Student: How does an antibody grip a surface that mixes hydrophobic patches, exposed backbone and long charged side chains? That is the problem at this site on a polymerase nucleotidyl transferase domain-containing protein from Desulfurobacteriaceae.

Target: MGTTGKQSYKTAKSLSEIVNLLLKHKEKLRKEYGVKHLKIFGSYARNEQKEDSDLDILVSLSGKIDLLGFVDLKFYLEEITGLPVDLVSDKGMSPFLKPYIEKHIVEVF

Starting antibody Fv: VH: EVQLQQSGPELVKPGASVKMSCKASGYTFTSLSMHWVKQKPGQGLEWIGYILPATGYTKYNEKFKGKATLTSDKSSSTAYMELSSLTSEDSAVYYCARGPLFDYWGQGTLVTVSA VL: DIVMTQSPATLSVTPGDRVSLSCRASQSVGELVHWYRQKSHESPRLLIKYASELQSGIPSRFSGSGSGSDFTLSINSVEPEDVGVYYCQNTQRYPETFGSGTKLEIK

The two are predicted to dock like this:
Amino acid sequence: MGTTGKQSYKTAKSLSEIVNLLLKHKEKLRKEYGVKHLKIFGSYARNEQKEDSDLDILVSLSGKIDLLGFVDLKFYLEEITGLPVDLVSDKGMSPFLKPYIEKHIVEVF
Amino acid sequence: EVQLQQSGPELVKPGASVKMSCKASGYTFTSLSMHWVKQKPGQGLEWIGYILPATGYTKYNEKFKGKATLTSDKSSSTAYMELSSLTSEDSAVYYCARGPLFDYWGQGTLVTVSA
Amino acid sequence: DIVMTQSPATLSVTPGDRVSLSCRASQSVGELVHWYRQKSHESPRLLIKYASELQSGIPSRFSGSGSGSDFTLSINSVEPEDVGVYYCQNTQRYPETFGSGTKLEIK
């Protein structure tokens, strides 16, 4: 990243920017990766993200997506957002922790 | 307990505008989308569009672009819909519903457009 | 726009009957179909999500099935409180669309 390119390092992407990027790819996420709906949590949902922050994503998946499909989804989300993604599924999340996460969660679709 | 409380009925003249509200409580307003649905008397349900309060993003059914404008106010946890250039075809009950799966609905706002 | 065609338009039943309500999409919608019941003078109430998932608080006599373009809501033993209009909804593609409804009434 050169001097003229350091703008990509100076500020974290906004929640609005990330939501717009994800919505742009909604149909592919649904059709090819079985994403029924997708939510952001963590620092991005609270507007507390820093330039190094991971993007925390919670997904609800249709059908019988396997571990390889889940990893492929993670990499695709990283490709379209340009951010490291921590991907969690509804099925993999403890029901006791869900209310705490949902307090700071933002629906994308 | 989740509640969506809508503003009261409106009796308006053709050509006017009306702005109705949907006040949310019992959940984090910015976490979920707010959708709007039209129902003419004795008829089915027609999706108008939604707003994401966290970002202000809106999506409209093309049929309602130019007719409906969706906004929200995070500080009051209230979503709004404004209907412009009213005609008798706009007479209906209008619901707000919490997205994405409409698990909670407001009680509806009746709009009557009468010359 | 995806057209959601519901049949029958009206269904008259006796309490205790098993009934099935049909919803057909004009294009595949995967499993992104949801069902609502609207009682007279009330807001709709979500019954089934994602074609087959029972919403919390809804009696187990309700069930849903189907994927792609053909969907069914079943009530395995109709009760008088089940009177109302049942709507299916597409959320796969914009605009989201509802079927025209099936009115369930007691003979």

Tutor: All structures and outcomes here come from computation, not experiment. Numbering is sequential along each chain. Antibody residues are marked heavy or light; the rest are the target's.

Student: What happens with heavy threonine 55 to leucine and heavy tyrosine 57 to threonine?

Tutor: The pair is predicted to be very damaging. In the parent, the best design so far, heavy Thr55 rests against Leu15, Ser16 and Val19, and heavy Tyr57 against Leu23. The variant cannot be placed reliably, perhaps because its fit to this helix is spoiled.

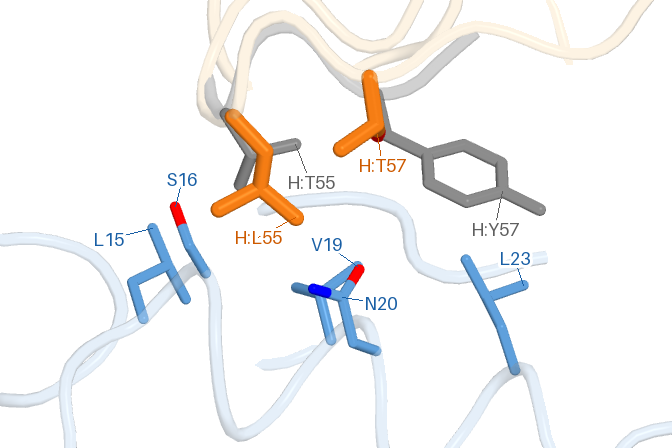
Heavy threonine 55 to leucine and tyrosine 57 to threonine near target Val19 and Leu23, with old side chains gray, new ones orange and target residues blue. Dashes in these pictures mark polar contacts in a single prediction; some don't hold up in repeat predictions, and the text doesn't count them.

Student: And heavy threonine 30 to isoleucine with light leucine 32 to glutamine?

Tutor: They are tolerated without gain, so the parent stays. The antibody shifts: light Leu32 lay against Arg30 and Lys36, whereas the glutamine meets His25 and hydrogen-bonds to the Lys24 backbone. Heavy position 30 loses only a marginal contact with Val106.

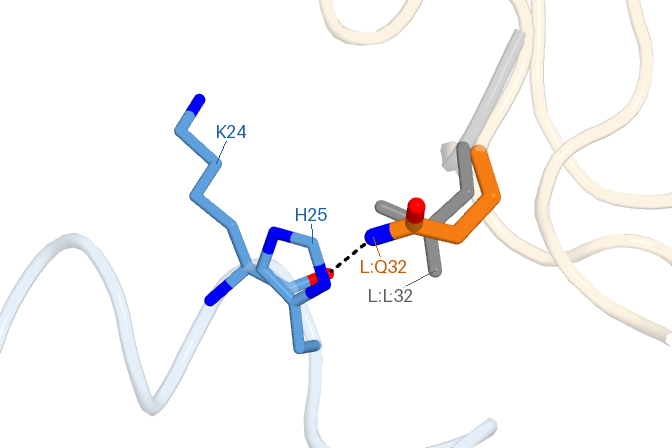
Light leucine 32 to glutamine in the variant's pose, near target Lys24 and His25.

Student: What about heavy tyrosine 57 to aspartate alone?

Tutor: It ranks far worse, with no dependable placement. A small charged group is presumably a poor replacement for a ring covering hydrophobic Leu23.

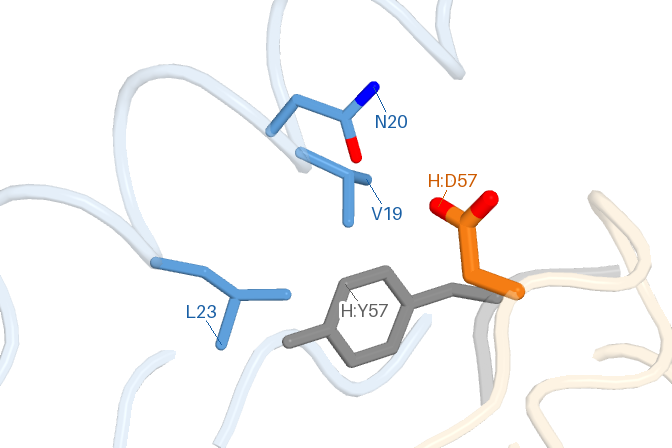
Heavy tyrosine 57 to aspartate, overlaid near target Asn20 and Leu23.

Student: Suppose heavy tyrosine 57 to aspartate comes with light leucine 32 to tryptophan?

Tutor: That comes out ahead in the prediction and becomes the parent. Heavy Asp57 hydrogen-bonds to Ser16, and light Trp32 keeps the contacts with Arg30 and Lys36. Heavy Leu32 now reaches Glu107 and heavy Leu52 reaches Val19 and Val106, although heavy Ser33 releases Glu107. Only the tryptophan separates this from the previous step, so it earns the credit; its broad ring probably suits those long basic side chains.

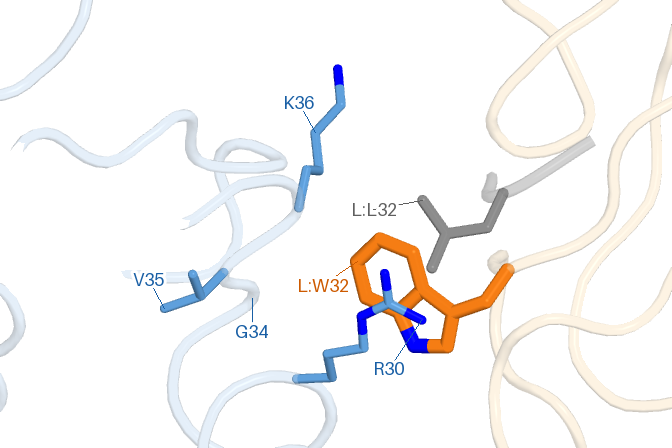
Light leucine 32 to tryptophan beside target Arg30, Gly34, Val35 and Lys36.

Student: How about heavy tyrosine 50 to threonine and light tyrosine 50 to isoleucine?

Tutor: The modelled interaction gets much weaker, and no convincing arrangement emerges. Light Tyr50 lay along Lys36 and hydrogen-bonded to His37, a bond isoleucine's side chain cannot make. Heavy Tyr50 only grazed Leu23, but either loss could matter.

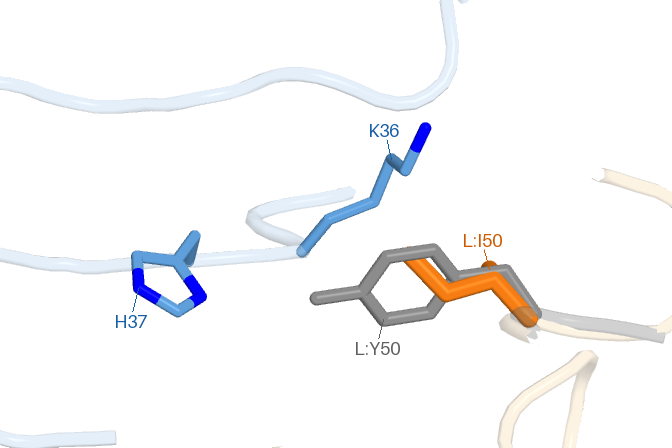
Light tyrosine 50 to isoleucine, overlaid near target Lys36 and His37.

Student: What does heavy proline 100 to alanine do?

Tutor: It is predicted to be highly advantageous and is carried forward. Proline sat against Glu107 and Phe109; alanine keeps Phe109 and makes a backbone hydrogen bond to Glu107. The likely reason is that alanine has the backbone NH that proline lacks. Heavy Ser33 also regains its bonds to Glu107, and light Tyr50 switches its bond from His37 to the Lys36 backbone.

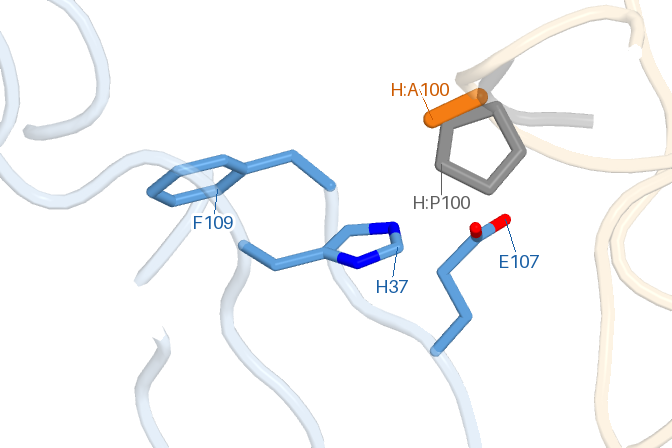
Heavy proline 100 to alanine beside target Glu107 and Phe109.

Student: And heavy threonine 30 to isoleucine with heavy leucine 32 to glycine?

Tutor: This ranks worse. Glycine gives up most of the leucine's contact with Glu107, and heavy Ser31 and Ser33 each lose a hydrogen bond, possibly because the loop loosens. Heavy position 30 remains peripheral.

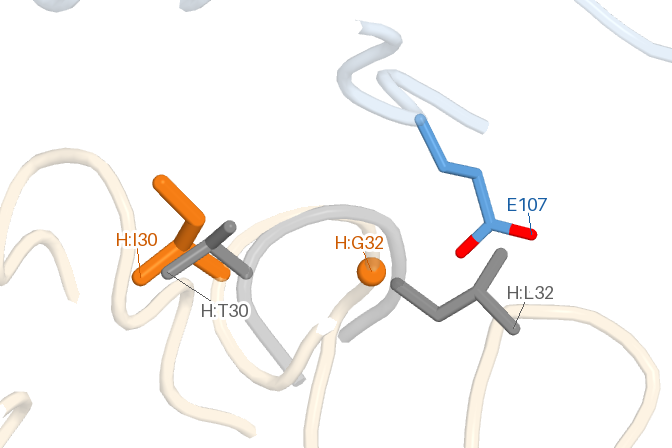
Heavy threonine 30 to isoleucine and leucine 32 to glycine, with target Glu107.

Student: What of heavy serine 31 to leucine plus heavy leucine 52 to phenylalanine?

Tutor: They come out far behind in the prediction, with no trustworthy placement. Heavy Ser31 bonded to the backbones of Ile105 and Glu107, while heavy Leu52 fitted against Val19 and Val106. The lost hydroxyl, the added bulk or both may be responsible.

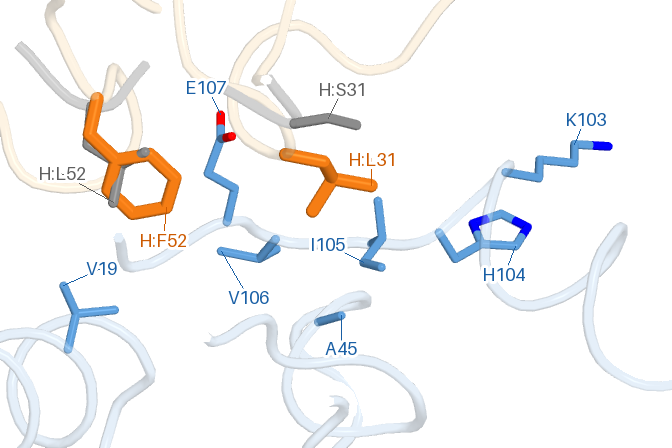
Heavy serine 31 to leucine and leucine 52 to phenylalanine near target Val19, Ile105 and Val106.

Student: How do heavy leucine 52 to threonine and heavy aspartate 57 to glutamine fare?

Tutor: The modelled interaction gets weaker. Glutamine hydrogen-bonds to Asn20 and the Ser16 backbone, but threonine loses Val19 and scarcely reaches Val106. The lost hydrophobic packing seems to outweigh the new polar contacts.

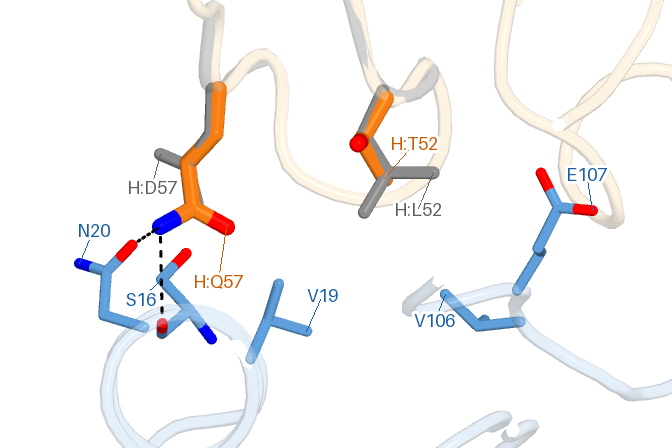
Heavy leucine 52 to threonine and aspartate 57 to glutamine near target Ser16, Asn20 and Val106.

Student: And heavy glycine 99 to isoleucine with light tyrosine 94 to arginine?

Tutor: That ranks far worse. Light Tyr94 had hydrogen-bonded to Lys26; now the antibody sits differently, with the arginine against Phe75. Crowding near Glu107 or repulsion from Lys26 might disfavor the original arrangement.

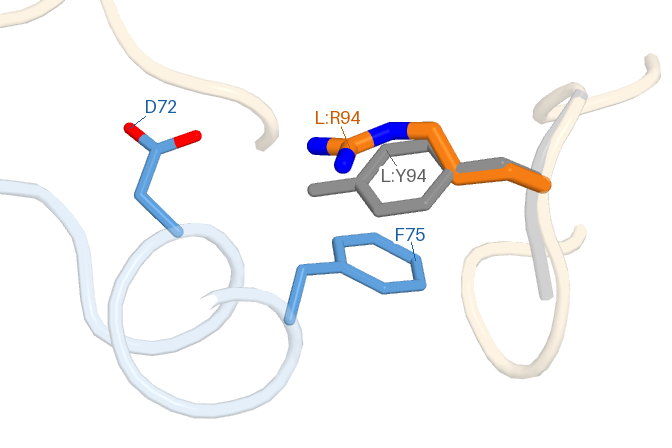
Light tyrosine 94 to arginine in the variant's pose, near target Asp72 and Phe75.

Student: What about heavy serine 31 to aspartate and heavy leucine 52 to arginine?

Tutor: They are predicted to be severely damaging, leaving the complex uncertain. Aspartate cannot replace serine as a hydrogen-bond donor to the Ile105 backbone, and arginine brings charge to Val19 and Val106. Either could explain it.

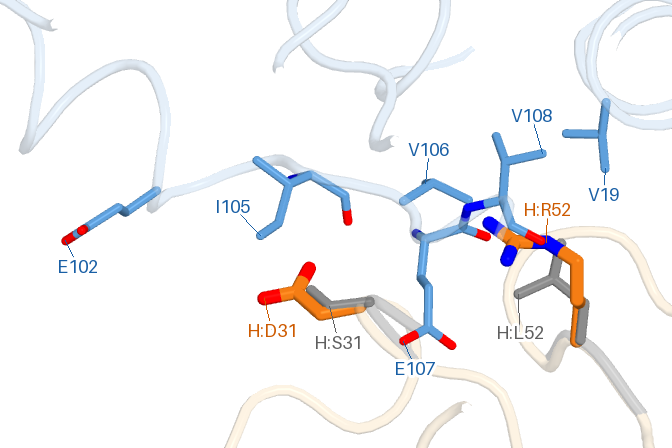
Heavy serine 31 to aspartate and leucine 52 to arginine, overlaid near target Val19, Ile105 and Val106.

Student: Then heavy leucine 32 to isoleucine with heavy serine 33 to tyrosine?

Tutor: The pair ranks about level and is not kept. Tyrosine trades serine's side-chain bond to Glu107 for packing there and a bond to the Val108 backbone. Isoleucine largely loses Glu107, and heavy Ala100 leaves Phe109, so gains and losses may cancel.

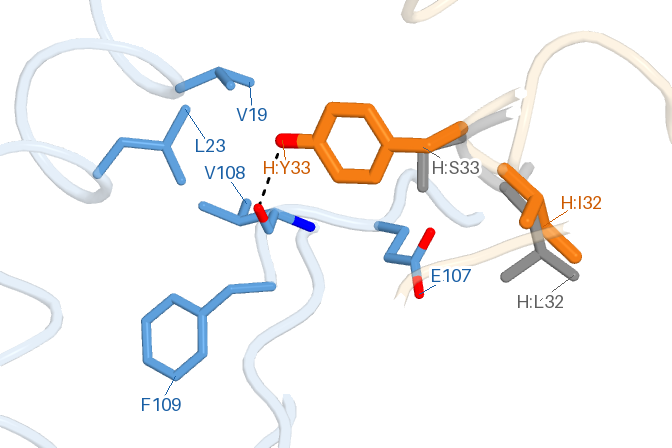
Heavy leucine 32 to isoleucine and serine 33 to tyrosine near target Glu107, Val108 and Phe109.

Student: And heavy serine 33 to glutamine with light glutamine 92 to isoleucine?

Tutor: The modelled interaction gets stronger, making this the parent. Heavy Gln33 keeps the backbone bond to Glu107, lies against that residue and bonds to the Val108 backbone. Light Ile92 settles against Glu27, Arg30 and Lys31, on a helix that glutamine only skimmed, and light Glu96 gains a salt bridge to Lys26. This step alone cannot divide the credit.

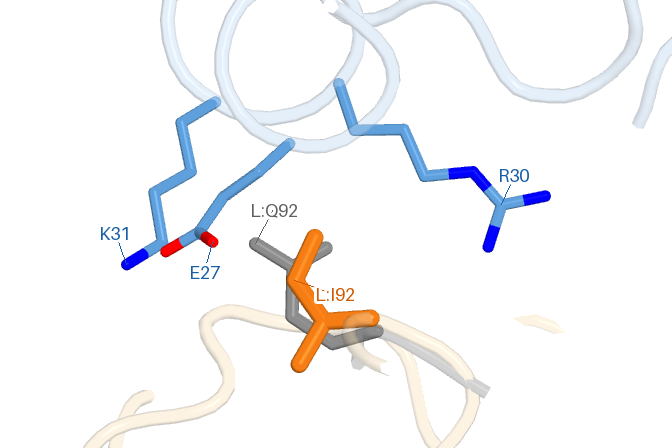
Light glutamine 92 to isoleucine beside target Glu27, Arg30 and Lys31.

Student: What follows from heavy leucine 32 to isoleucine and heavy threonine 55 to lysine?

Tutor: They fall far behind in the prediction. Close contact fades with Glu107 and with Leu15 and Ser16. Since the isoleucine was tolerated in another pairing, the long, charged lysine is the likelier cause.

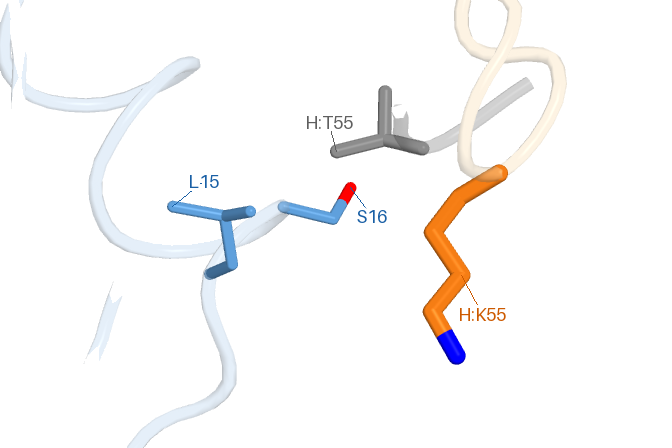
Heavy threonine 55 to lysine beside target Leu15 and Ser16.

Student: How about light threonine 91 to valine and light tyrosine 94 to leucine?

Tutor: They are tolerated, with little change, and the parent stays. Both positions lose their bonds to Lys26, though a backbone bond to Arg30 survives. New bonds from heavy Asp57 and heavy Lys59 to Asn20 may compensate.

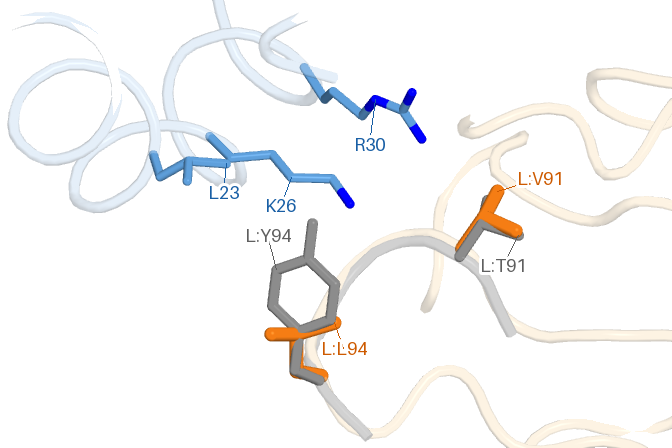
Light threonine 91 to valine and tyrosine 94 to leucine near target Lys26 and Arg30.

Student: And heavy glycine 99 to tyrosine with heavy leucine 101 to isoleucine?

Tutor: This ranks much worse. Tyrosine adds contacts with His37, Lys39 and Glu107, and isoleucine brushes His37, but heavy Ala100 loses Phe109 and light Tyr50 its bond to Lys36. The contacts hardly explain so large a drop; the loop may need glycine's size or flexibility.

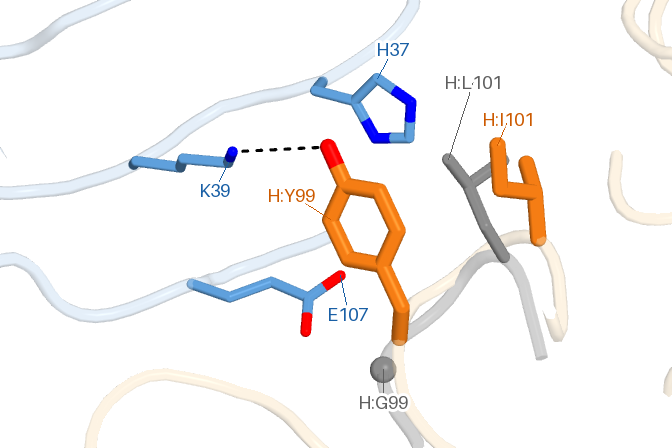
Heavy glycine 99 to tyrosine and leucine 101 to isoleucine near target His37, Lys39 and Glu107.

Student: What about light glutamate 31 to asparagine and light tryptophan 32 to arginine?

Tutor: The pair is predicted to be very damaging, with no reliable placement. Light Glu31 only grazed Ser62, but light Trp32 covered Arg30, Gly34, Val35 and Lys36. Replacing that ring with a positive charge between two basic residues is plausibly the main cost.

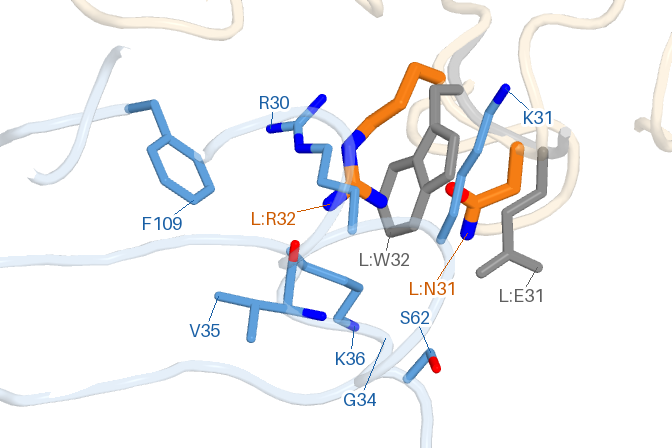
Light glutamate 31 to asparagine and tryptophan 32 to arginine, overlaid near target Arg30, Lys36 and Ser62.

Student: And returning light isoleucine 92 to glutamine?

Tutor: It ranks about the same, so the parent stands. Packing against Glu27, Arg30 and Lys31 fades and light Glu96 loses its salt bridge, but a possible repulsion between light Arg93 and target Lys31 also goes. This suggests that heavy Gln33 supplied most of the earlier pair's gain.

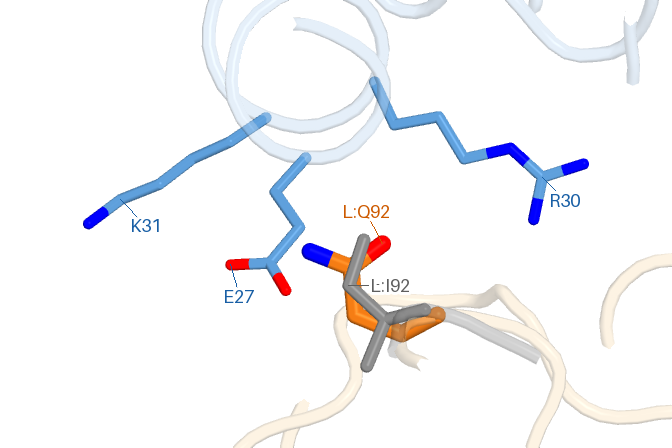
Light isoleucine 92 to glutamine beside target Glu27, Arg30 and Lys31.

Student: Which design is best overall?

Tutor: The one combining heavy serine 33 to glutamine, tyrosine 57 to aspartate and proline 100 to alanine with light leucine 32 to tryptophan and glutamine 92 to isoleucine. It ranks far better than the start, and its interface is confidently predicted.

Final design: VH: EVQLQQSGPELVKPGASVKMSCKASGYTFTSLQMHWVKQKPGQGLEWIGYILPATGDTKYNEKFKGKATLTSDKSSSTAYMELSSLTSEDSAVYYCARGALFDYWGQGTLVTVSA VL: DIVMTQSPATLSVTPGDRVSLSCRASQSVGEWVHWYRQKSHESPRLLIKYASELQSGIPSRFSGSGSGSDFTLSINSVEPEDVGVYYCQNTIRYPETFGSGTKLEIK

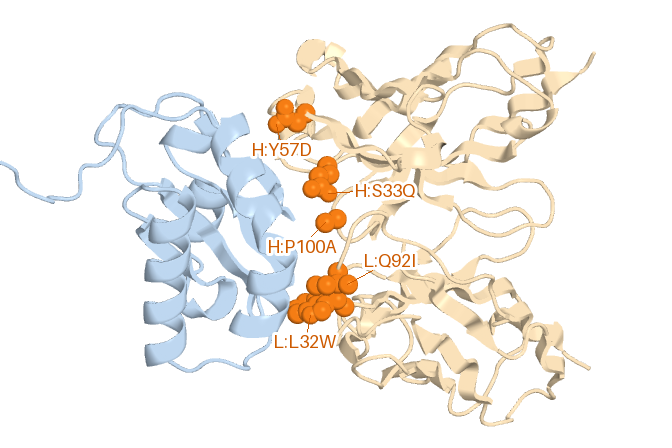
The final complex, with the target pale blue, the antibody pale orange and substituted side chains as orange spheres.

Student: So what does this target want from a binder?

Tutor: The predictions favor hydrogen bonds along Ile105 to Val108, supplied by heavy Ser31, heavy Gln33 and the backbone of heavy Ala100, with heavy Leu32 packing alongside. They favor aromatic rings at light 32 and 50 around Lys36, a medium hydrophobic side chain at heavy 52 against Val19 and Val106, and compact threonine at heavy 55. Light 91, 92 and 94 allow some variation.

They argue against bulk at heavy 99, positive charge at heavy 52, heavy 55 or light 32, and aspartate at heavy 57 without light Trp32. Most of these warnings rest on paired substitutions, so the blame on any single position remains an inference.